Editing a minibinder against an AH domain-containing protein

The starting design is a helical minibinder of 77 residues that lays its first and fourth helices against a mostly helical surface of its target, an AH domain-containing protein from Strongyloidea.

Starting design: SRRLFEFLIEDLDFVPDVFFDDIEEDDEASEALEAYIEKLEELEDSDDDIDEEEEEEAFDAWQHFQEKLFDYLLEDV

Target: MCENELGRYMKNQGKADKREETGRMMIALGRALLFSSHQRAAVRGPLLRFYQELQVFNDRAIFDCSQTVEAVERARLEYRGSLLWMKKTSEELDPDTDRQLEKFREAQSAVRINKDKLDKLKVDTLQKVVFTR

Computed backbone of the complex, before any changes:
């Protein structure tokens, strides 16, 4: 019946879940739903609500971690680009030319901004990884 | 030139402010920074006119430090 189909769906969803720990929990919940029709009838509502809440939390956590990793990679590339720009301006610097001193200072400012951005995103990513374990 | 001296002094503040932890991890960059600081201290201790030769030496030390710093930072990123 519908209860057995829901149990199979929850087991299959757990097997497809990228995070192994959450997948094992979904499989366990699916088995509980299949185990006894008497006990299932008494606890079906609370287990379904609990499963749905776990699934929403898990999907948001996985999406948030993926978005944060992508942001870190973009920030890392920007930081590296600003470092290369700072390096180039330092190699071309003629201290008698105000324009070249100004270009070097502009590159330093870009490096400072990008390093602060990257460092903040690294901390955010580590916190999400530790929290979702 | 006074402009060059002021530039070198300002750069001494930027590097530790932004890269302090990174510099301590690399021996060559740390040694180059120490040599650069010594040249700046020699310039600052001149109460008379700044010697152009000493200023050039400080700028060369700065360039050498920049080279070592970038070698390390770009390898690590």

All structures and binding changes described here are computed predictions, not experimental observations.

On the binder's first helix, Phe7, Phe14, Val18 and Phe19 rest against the target, while Glu10 and Asp11 pair with target Arg105. From the fourth helix, Phe59, Trp62, Phe70, Leu73 and Leu74 cover a strip running from target Pro95 to Arg80. Each candidate is made from the current lead, initially the starting design, and compared with it. Edited residues always belong to the binder.

1. Judge the Phe14 to Ser candidate: does predicted binding drop? No, it holds about steady. On the first helix, Phe14 lies against target Met86, Gln108 and Arg112, whereas serine makes only a backbone hydrogen bond to Arg112. Binder Asp17 also loses its salt bridge to that arginine. The phenyl ring appears dispensable, but the edit is not kept.

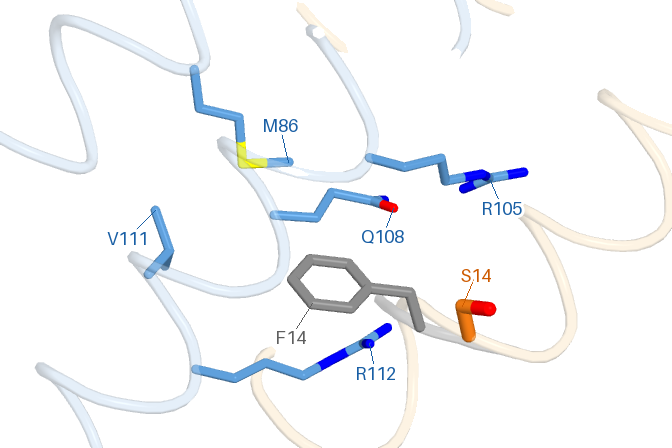
Phe14 to Ser, with the old side chain in gray, the new one in orange and target Met86, Arg105, Gln108, Val111 and Arg112 in blue. These views use one predicted model apiece and draw its polar contacts as dashes; the text follows the consensus of the predictions, so the two can differ.

2. Is Phe14 to Trp together with Val77 to Ser beneficial, detrimental or neutral? Beneficial, the prediction says. Trp14 keeps target Met86 and Gln108 and trades Arg112 for Val111, a plausible partner for a broad nonpolar ring. At the binder's tip, Val77 touches target Arg76, Tyr79 and Arg80, while serine finds no lasting partner here. Either edit could account for the gain, and both enter the current lead.

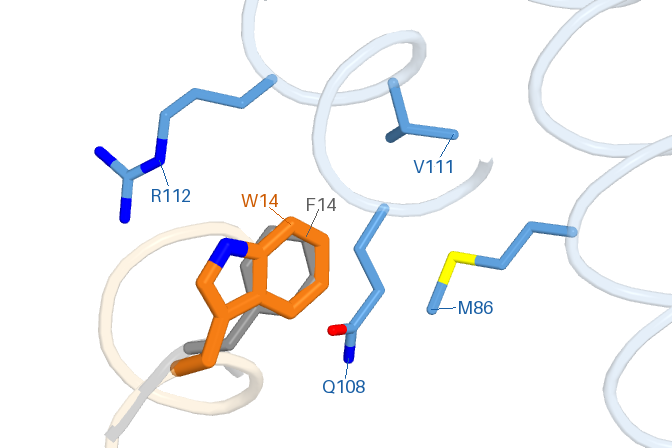
Phe14 to Trp beside target Met86, Gln108, Val111 and Arg112.

3. Does Asp11 to Pro with Leu74 to Asn leave binding unchanged? No, predicted binding falls sharply. Asp11 forms a salt bridge with target Arg105 and a hydrogen bond with Gln108, and Leu74 nestles against target Arg80, Leu83 and Leu84. The candidate cannot be placed reliably, so its contacts are unknown. Proline may disrupt the first helix, and polar asparagine may suit the leucine patch poorly. Both edits are discarded.

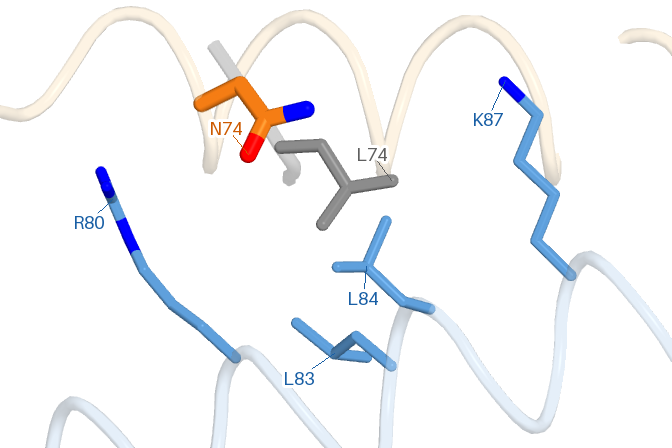
Leu74 to Asn with target Arg80, Leu83, Leu84 and Lys87.

4. Judge Leu8 to Met with Leu73 to Ala: does binding drop? No, it is predicted to climb. Position 8, on the first helix, has no persistent target contact before or after, and alanine touches target Leu83 just as leucine does. Elsewhere, binder Trp14 and Val18 gain hydrogen bonds involving backbone atoms to target Gln108 and Lys115 respectively, while binder Phe19 and Phe70 leave target Leu83. The helices may settle differently, though neither edit can be singled out. Both are carried forward.

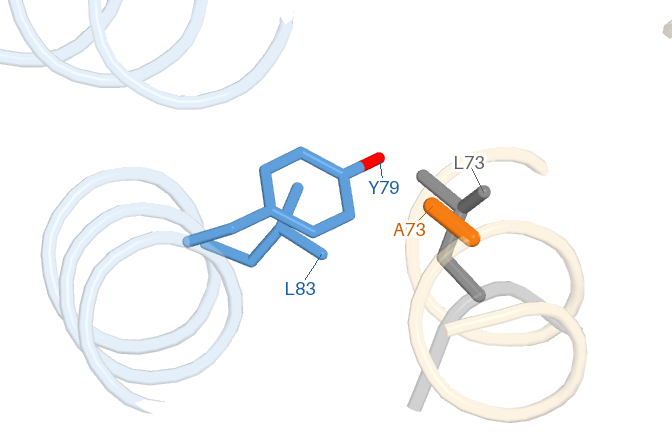
Leu73 to Ala beside target Tyr79 and Leu83.

5. Which word fits Phe70 to Leu: beneficial, detrimental or neutral? Beneficial, as modelled. On the fourth helix, leucine keeps the ring's contacts with target Met86 and Lys87 but gives up Ser90. Along that helix, Gln66 now reaches target Phe104, Asp71 forms a salt bridge with target Lys87, and Leu74 leans on target Arg80, although Trp14 loses its new hydrogen bond. The smaller side chain plausibly lets the helix seat better. This candidate becomes the current lead.

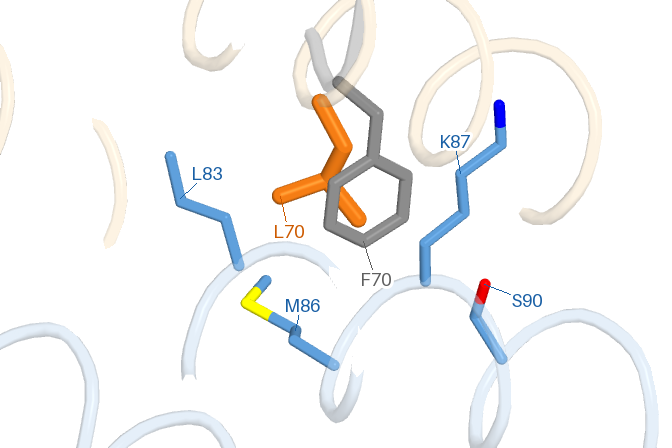
Phe70 to Leu among target Leu83, Met86, Lys87 and Ser90.

6. Does Leu4 to Ile with Val18 to Thr leave binding unchanged? No, computed binding goes down. Ile4 retains leucine's contact with target Pro95, but Thr18 loses valine's hold on target Arg112 and Lys115. The binder shifts, so that its Asp11 parts from target Arg105 and Gln108 while its Asp13 pairs with target Arg112. A hydroxyl may be unwelcome where valine meets the carbon stems of those basic side chains, though Ile4 could also contribute. Neither edit is kept.

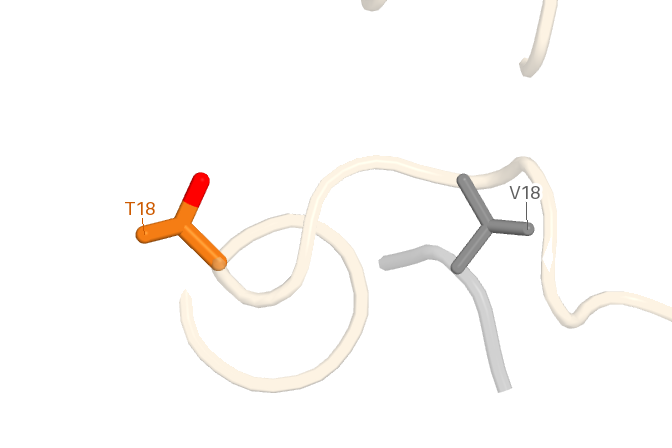
Val18 to Thr, with the old binder overlaid on the new pose and no target residue near enough to draw.

7. Judge Asp11 to Glu with Gln63 to Asn: does binding drop? Yes, it drops in the prediction. Glu11 preserves the bonds to target Arg105 and Gln108 and adds contact with Phe104. On the fourth helix, Gln63 hydrogen-bonds to the backbone of target Ser90, which the shorter asparagine only grazes. Binder Phe7 and Val18 also lose backbone hydrogen bonds. Since both edits conserve chemistry, side-chain length probably matters at one or both sites. The current lead stands.

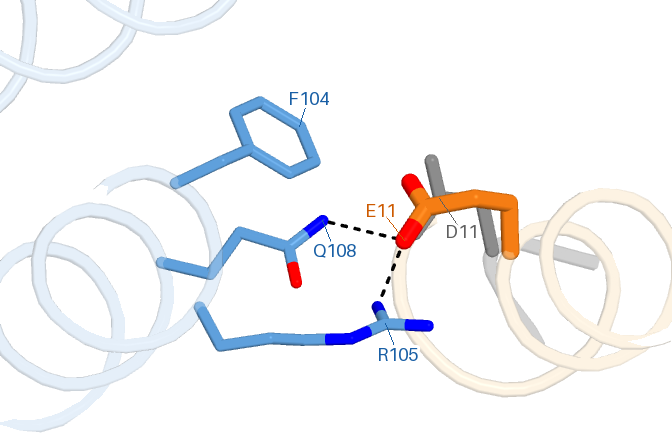
Asp11 to Glu beside target Phe104, Arg105 and Gln108.

8. Is Trp14 to Tyr with Gln63 to Arg beneficial, detrimental or neutral? It is predicted to be about neutral. Tyr14 keeps target Met86 and Gln108, swaps Val111 for Arg112 and hydrogen-bonds to the Gln108 backbone. Arg63 extends glutamine's backbone bonding from target Ser90 to Glu91 and Leu93. However, binder Val18 and Phe19 stop packing against target Lys115, so gains and losses may cancel. The edits are not adopted.

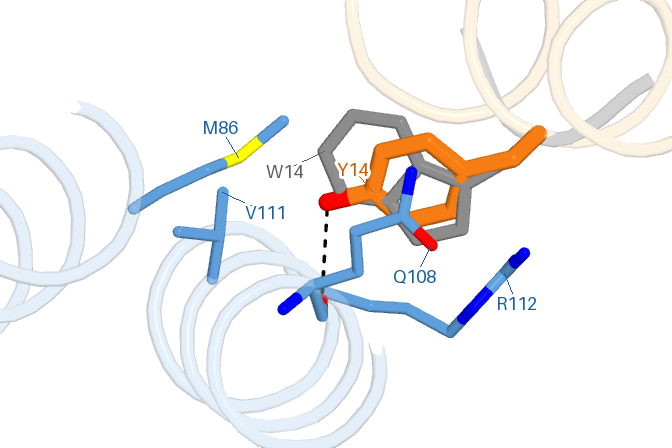
Trp14 to Tyr with target Met86, Gln108, Val111 and Arg112, the old binder overlaid on the new pose.

9. Does Arg3 to Phe with Phe19 to Ile leave binding unchanged? No, modelled binding goes down. Arg3 forms a salt bridge with target Asp98 and a hydrogen bond to the Pro95 backbone; phenylalanine can make neither and rests on target Leu101. Ile19 loses the ring's contact with target Lys115 and merely brushes Tyr79 and Leu83. Both ends of the first helix seem to loosen, and the pair is set aside.

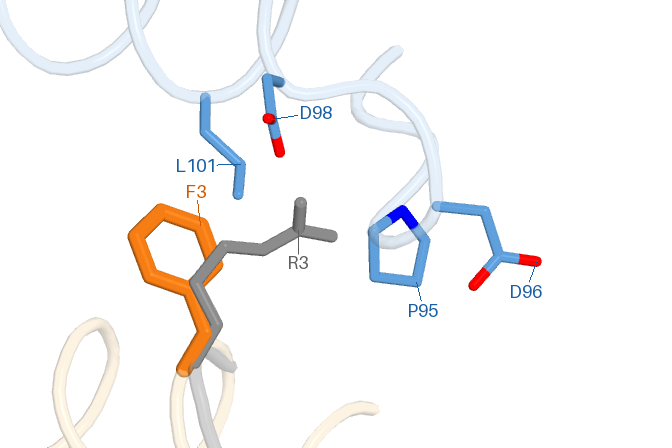
Arg3 to Phe near target Pro95, Asp96, Asp98 and Leu101.

10. Judge the Ile23 to Pro candidate: does binding drop? Yes, it is expected to drop. Neither residue has a stable target contact from this site on the second helix, yet binder Arg3 and Val18 lose hydrogen bonds and binder Phe7 leaves target Leu93. Proline lacks the backbone hydrogen that helices rely on, so it may distort the fold behind the interface. Ile23 stays.

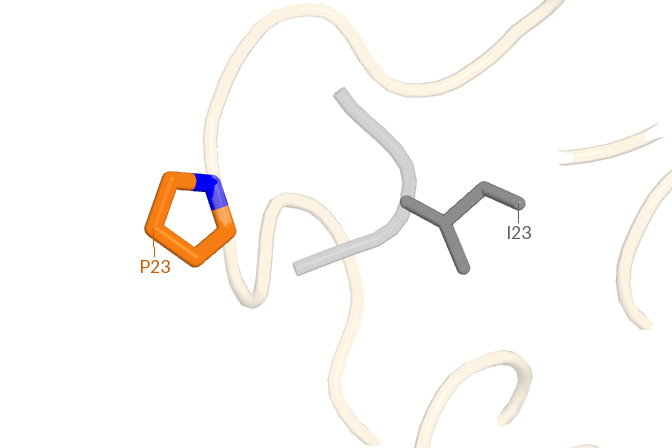
Ile23 to Pro, with the old binder overlaid on the new pose and no target residue within drawing range.

11. Which word fits Asp11 to Met with Phe59 to Met: beneficial, detrimental or neutral? Detrimental, by a large predicted margin. Met11 touches target Phe104 but gives up the salt bridge to Arg105 and the hydrogen bond to Gln108, and binder Phe7 also loses that arginine. On the fourth helix, Met59 keeps target Pro95 but not Leu93. Lost charge pairing and thinner cover of the target loop may both contribute. Neither edit survives.

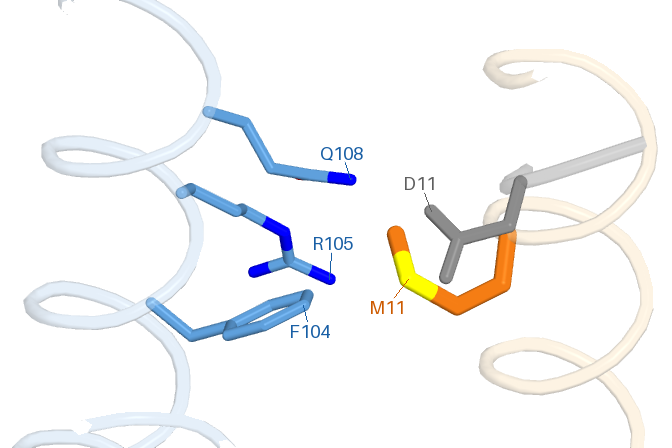
Asp11 to Met beside target Phe104, Arg105 and Gln108.

12. Does Phe7 to Leu with Asp71 to Asn leave binding unchanged? No, predicted binding weakens. Leu7 still meets target Leu101, Phe104 and Arg105, but lacks phenylalanine's reach to Leu93 and its backbone hydrogen bond to Arg105. Asn71 turns the salt bridge with target Lys87 into a hydrogen bond. Less buried surface or the missing charge could explain the loss. The current lead is retained.

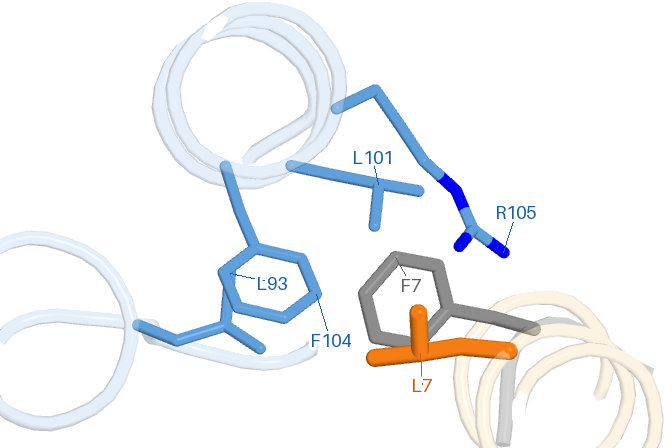
Phe7 to Leu among target Leu93, Leu101, Phe104 and Arg105.

13. Judge the Val15 to Thr candidate: does binding drop? Yes, computed binding drops steeply. This first-helix position has no regular target contact in either form, so direct contacts do not explain the result. Binder Val18 and Phe19 lose interactions with target Lys115, and binder Gln66 leaves target Ser90. Valine may support the binder's own core, where a hydroxyl would be costly. Val15 stays.

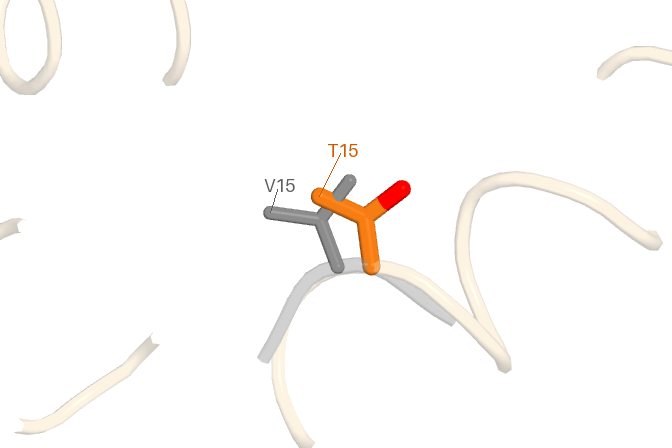
Val15 to Thr, with no target residue close enough to show.

14. Is Trp14 to Tyr with Gln66 to Ser beneficial, detrimental or neutral? Detrimental, according to the prediction. Tyr14 again exchanges target Val111 for Arg112 and bonds to the Gln108 backbone. Gln66 lies against target Ser90 and Phe104, whereas the short serine scarcely reaches Ser90. Tyrosine is tolerated in candidate 8, which casts suspicion on Ser66, although neither edit is tested alone. Both are left behind.

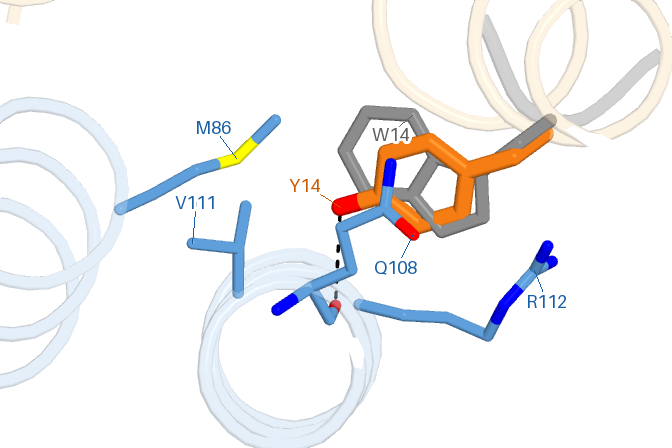
Trp14 to Tyr beside target Met86, Gln108, Val111 and Arg112.

15. Does Trp62 to Ile with Ser77 to Glu leave binding unchanged? No, predicted binding is far weaker. In the current lead, Trp62 spans target Ser90, Leu93 and Phe104, and Ser77 now touches target Tyr79 and hydrogen-bonds to Arg80. No trustworthy arrangement emerges for the candidate. Isoleucine may leave a hollow where the large ring sits, but a role for the glutamate cannot be excluded. Neither edit is kept.

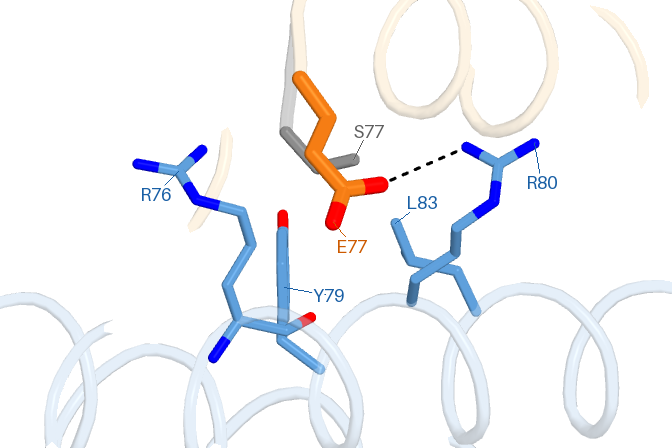
Ser77 to Glu with target Arg76, Tyr79, Arg80 and Leu83.

16. Judge Phe19 to Tyr with Phe59 to Ile: does binding drop? Yes, modelled binding drops. Tyr19 exchanges contact with target Lys115 for a hydrogen bond to Tyr79 and packing against Val111. Ile59 holds target Pro95 but loses Leu93, as methionine does in candidate 11. That repetition suggests the Phe59 ring helps span the loop, though Tyr19 may share the blame. The current lead stands.

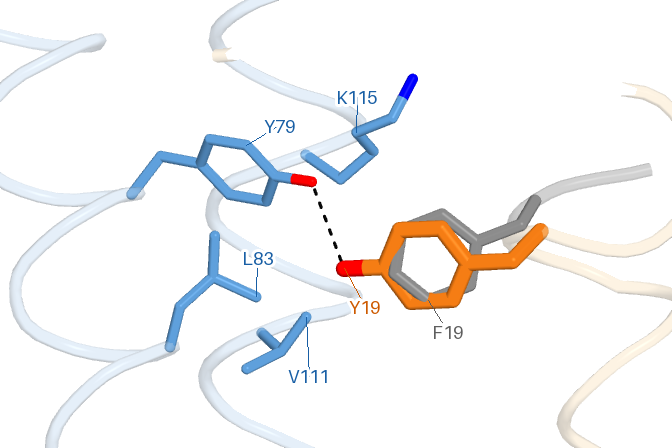
Phe19 to Tyr among target Tyr79, Leu83, Val111 and Lys115.

17. Which word fits Glu38 to Asn: beneficial, detrimental or neutral? Neutral, with predicted binding about the same. The site is on the third helix, where neither side chain consistently meets the target, so its charge probably matters little to the interface. The edit is not carried forward.

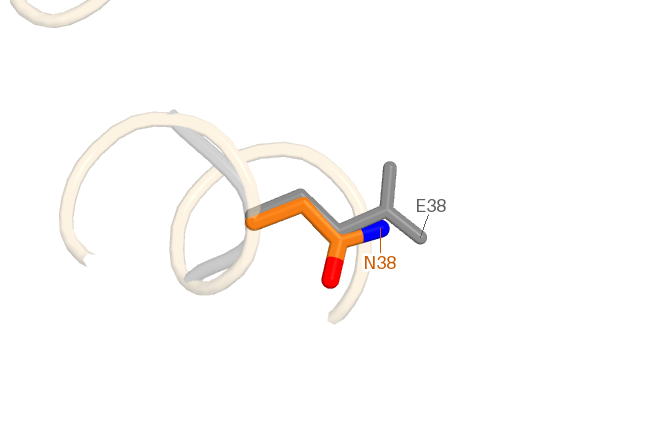
Glu38 to Asn, with the old binder overlaid on the new pose and no target residue near enough to appear.

The best design overall is candidate 5, which carries Leu8 to Met, Phe14 to Trp, Phe70 to Leu, Leu73 to Ala and Val77 to Ser. It is predicted to bind far better than the starting design, and its interface is modelled with confidence.

Final design: SRRLFEFMIEDLDWVPDVFFDDIEEDDEASEALEAYIEKLEELEDSDDDIDEEEEEEAFDAWQHFQEKLLDYALEDS

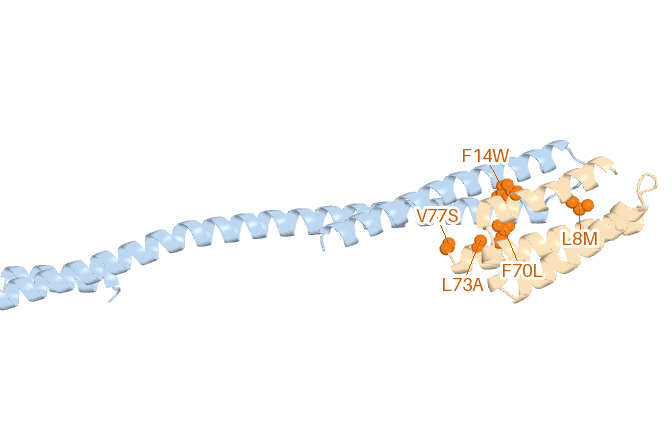
The final complex, with the target in pale blue, the binder in pale orange and side chains that differ from the start as orange spheres.

For this target, the predictions favor aromatic side chains at binder positions 7, 59 and 62, covering target Leu93, Pro95, Leu101 and Phe104. Around them they favor complementary charges: binder Arg3 for target Asp98, binder Glu10 and Asp11 for target Arg105, and binder Asp71 for target Lys87. Binder glutamines at 63 and 66 have the length to reach target Ser90, and a nonpolar residue at 18 suits target Arg112 and Lys115. Most of these preferences are inferred from contacts and paired edits.

Bulk is not favored everywhere. Leucine in place of binder Phe70 is the only gain traced to a single edit, alanine at 73 and serine at 77 are accommodated, and position 14 tolerates serine even though the best design has tryptophan. The predictions argue against proline in the binder's helices, threonine for binder Val15 despite its lack of steady target contact, and, less certainly, shrinking the central aromatic residues or removing the charges around them.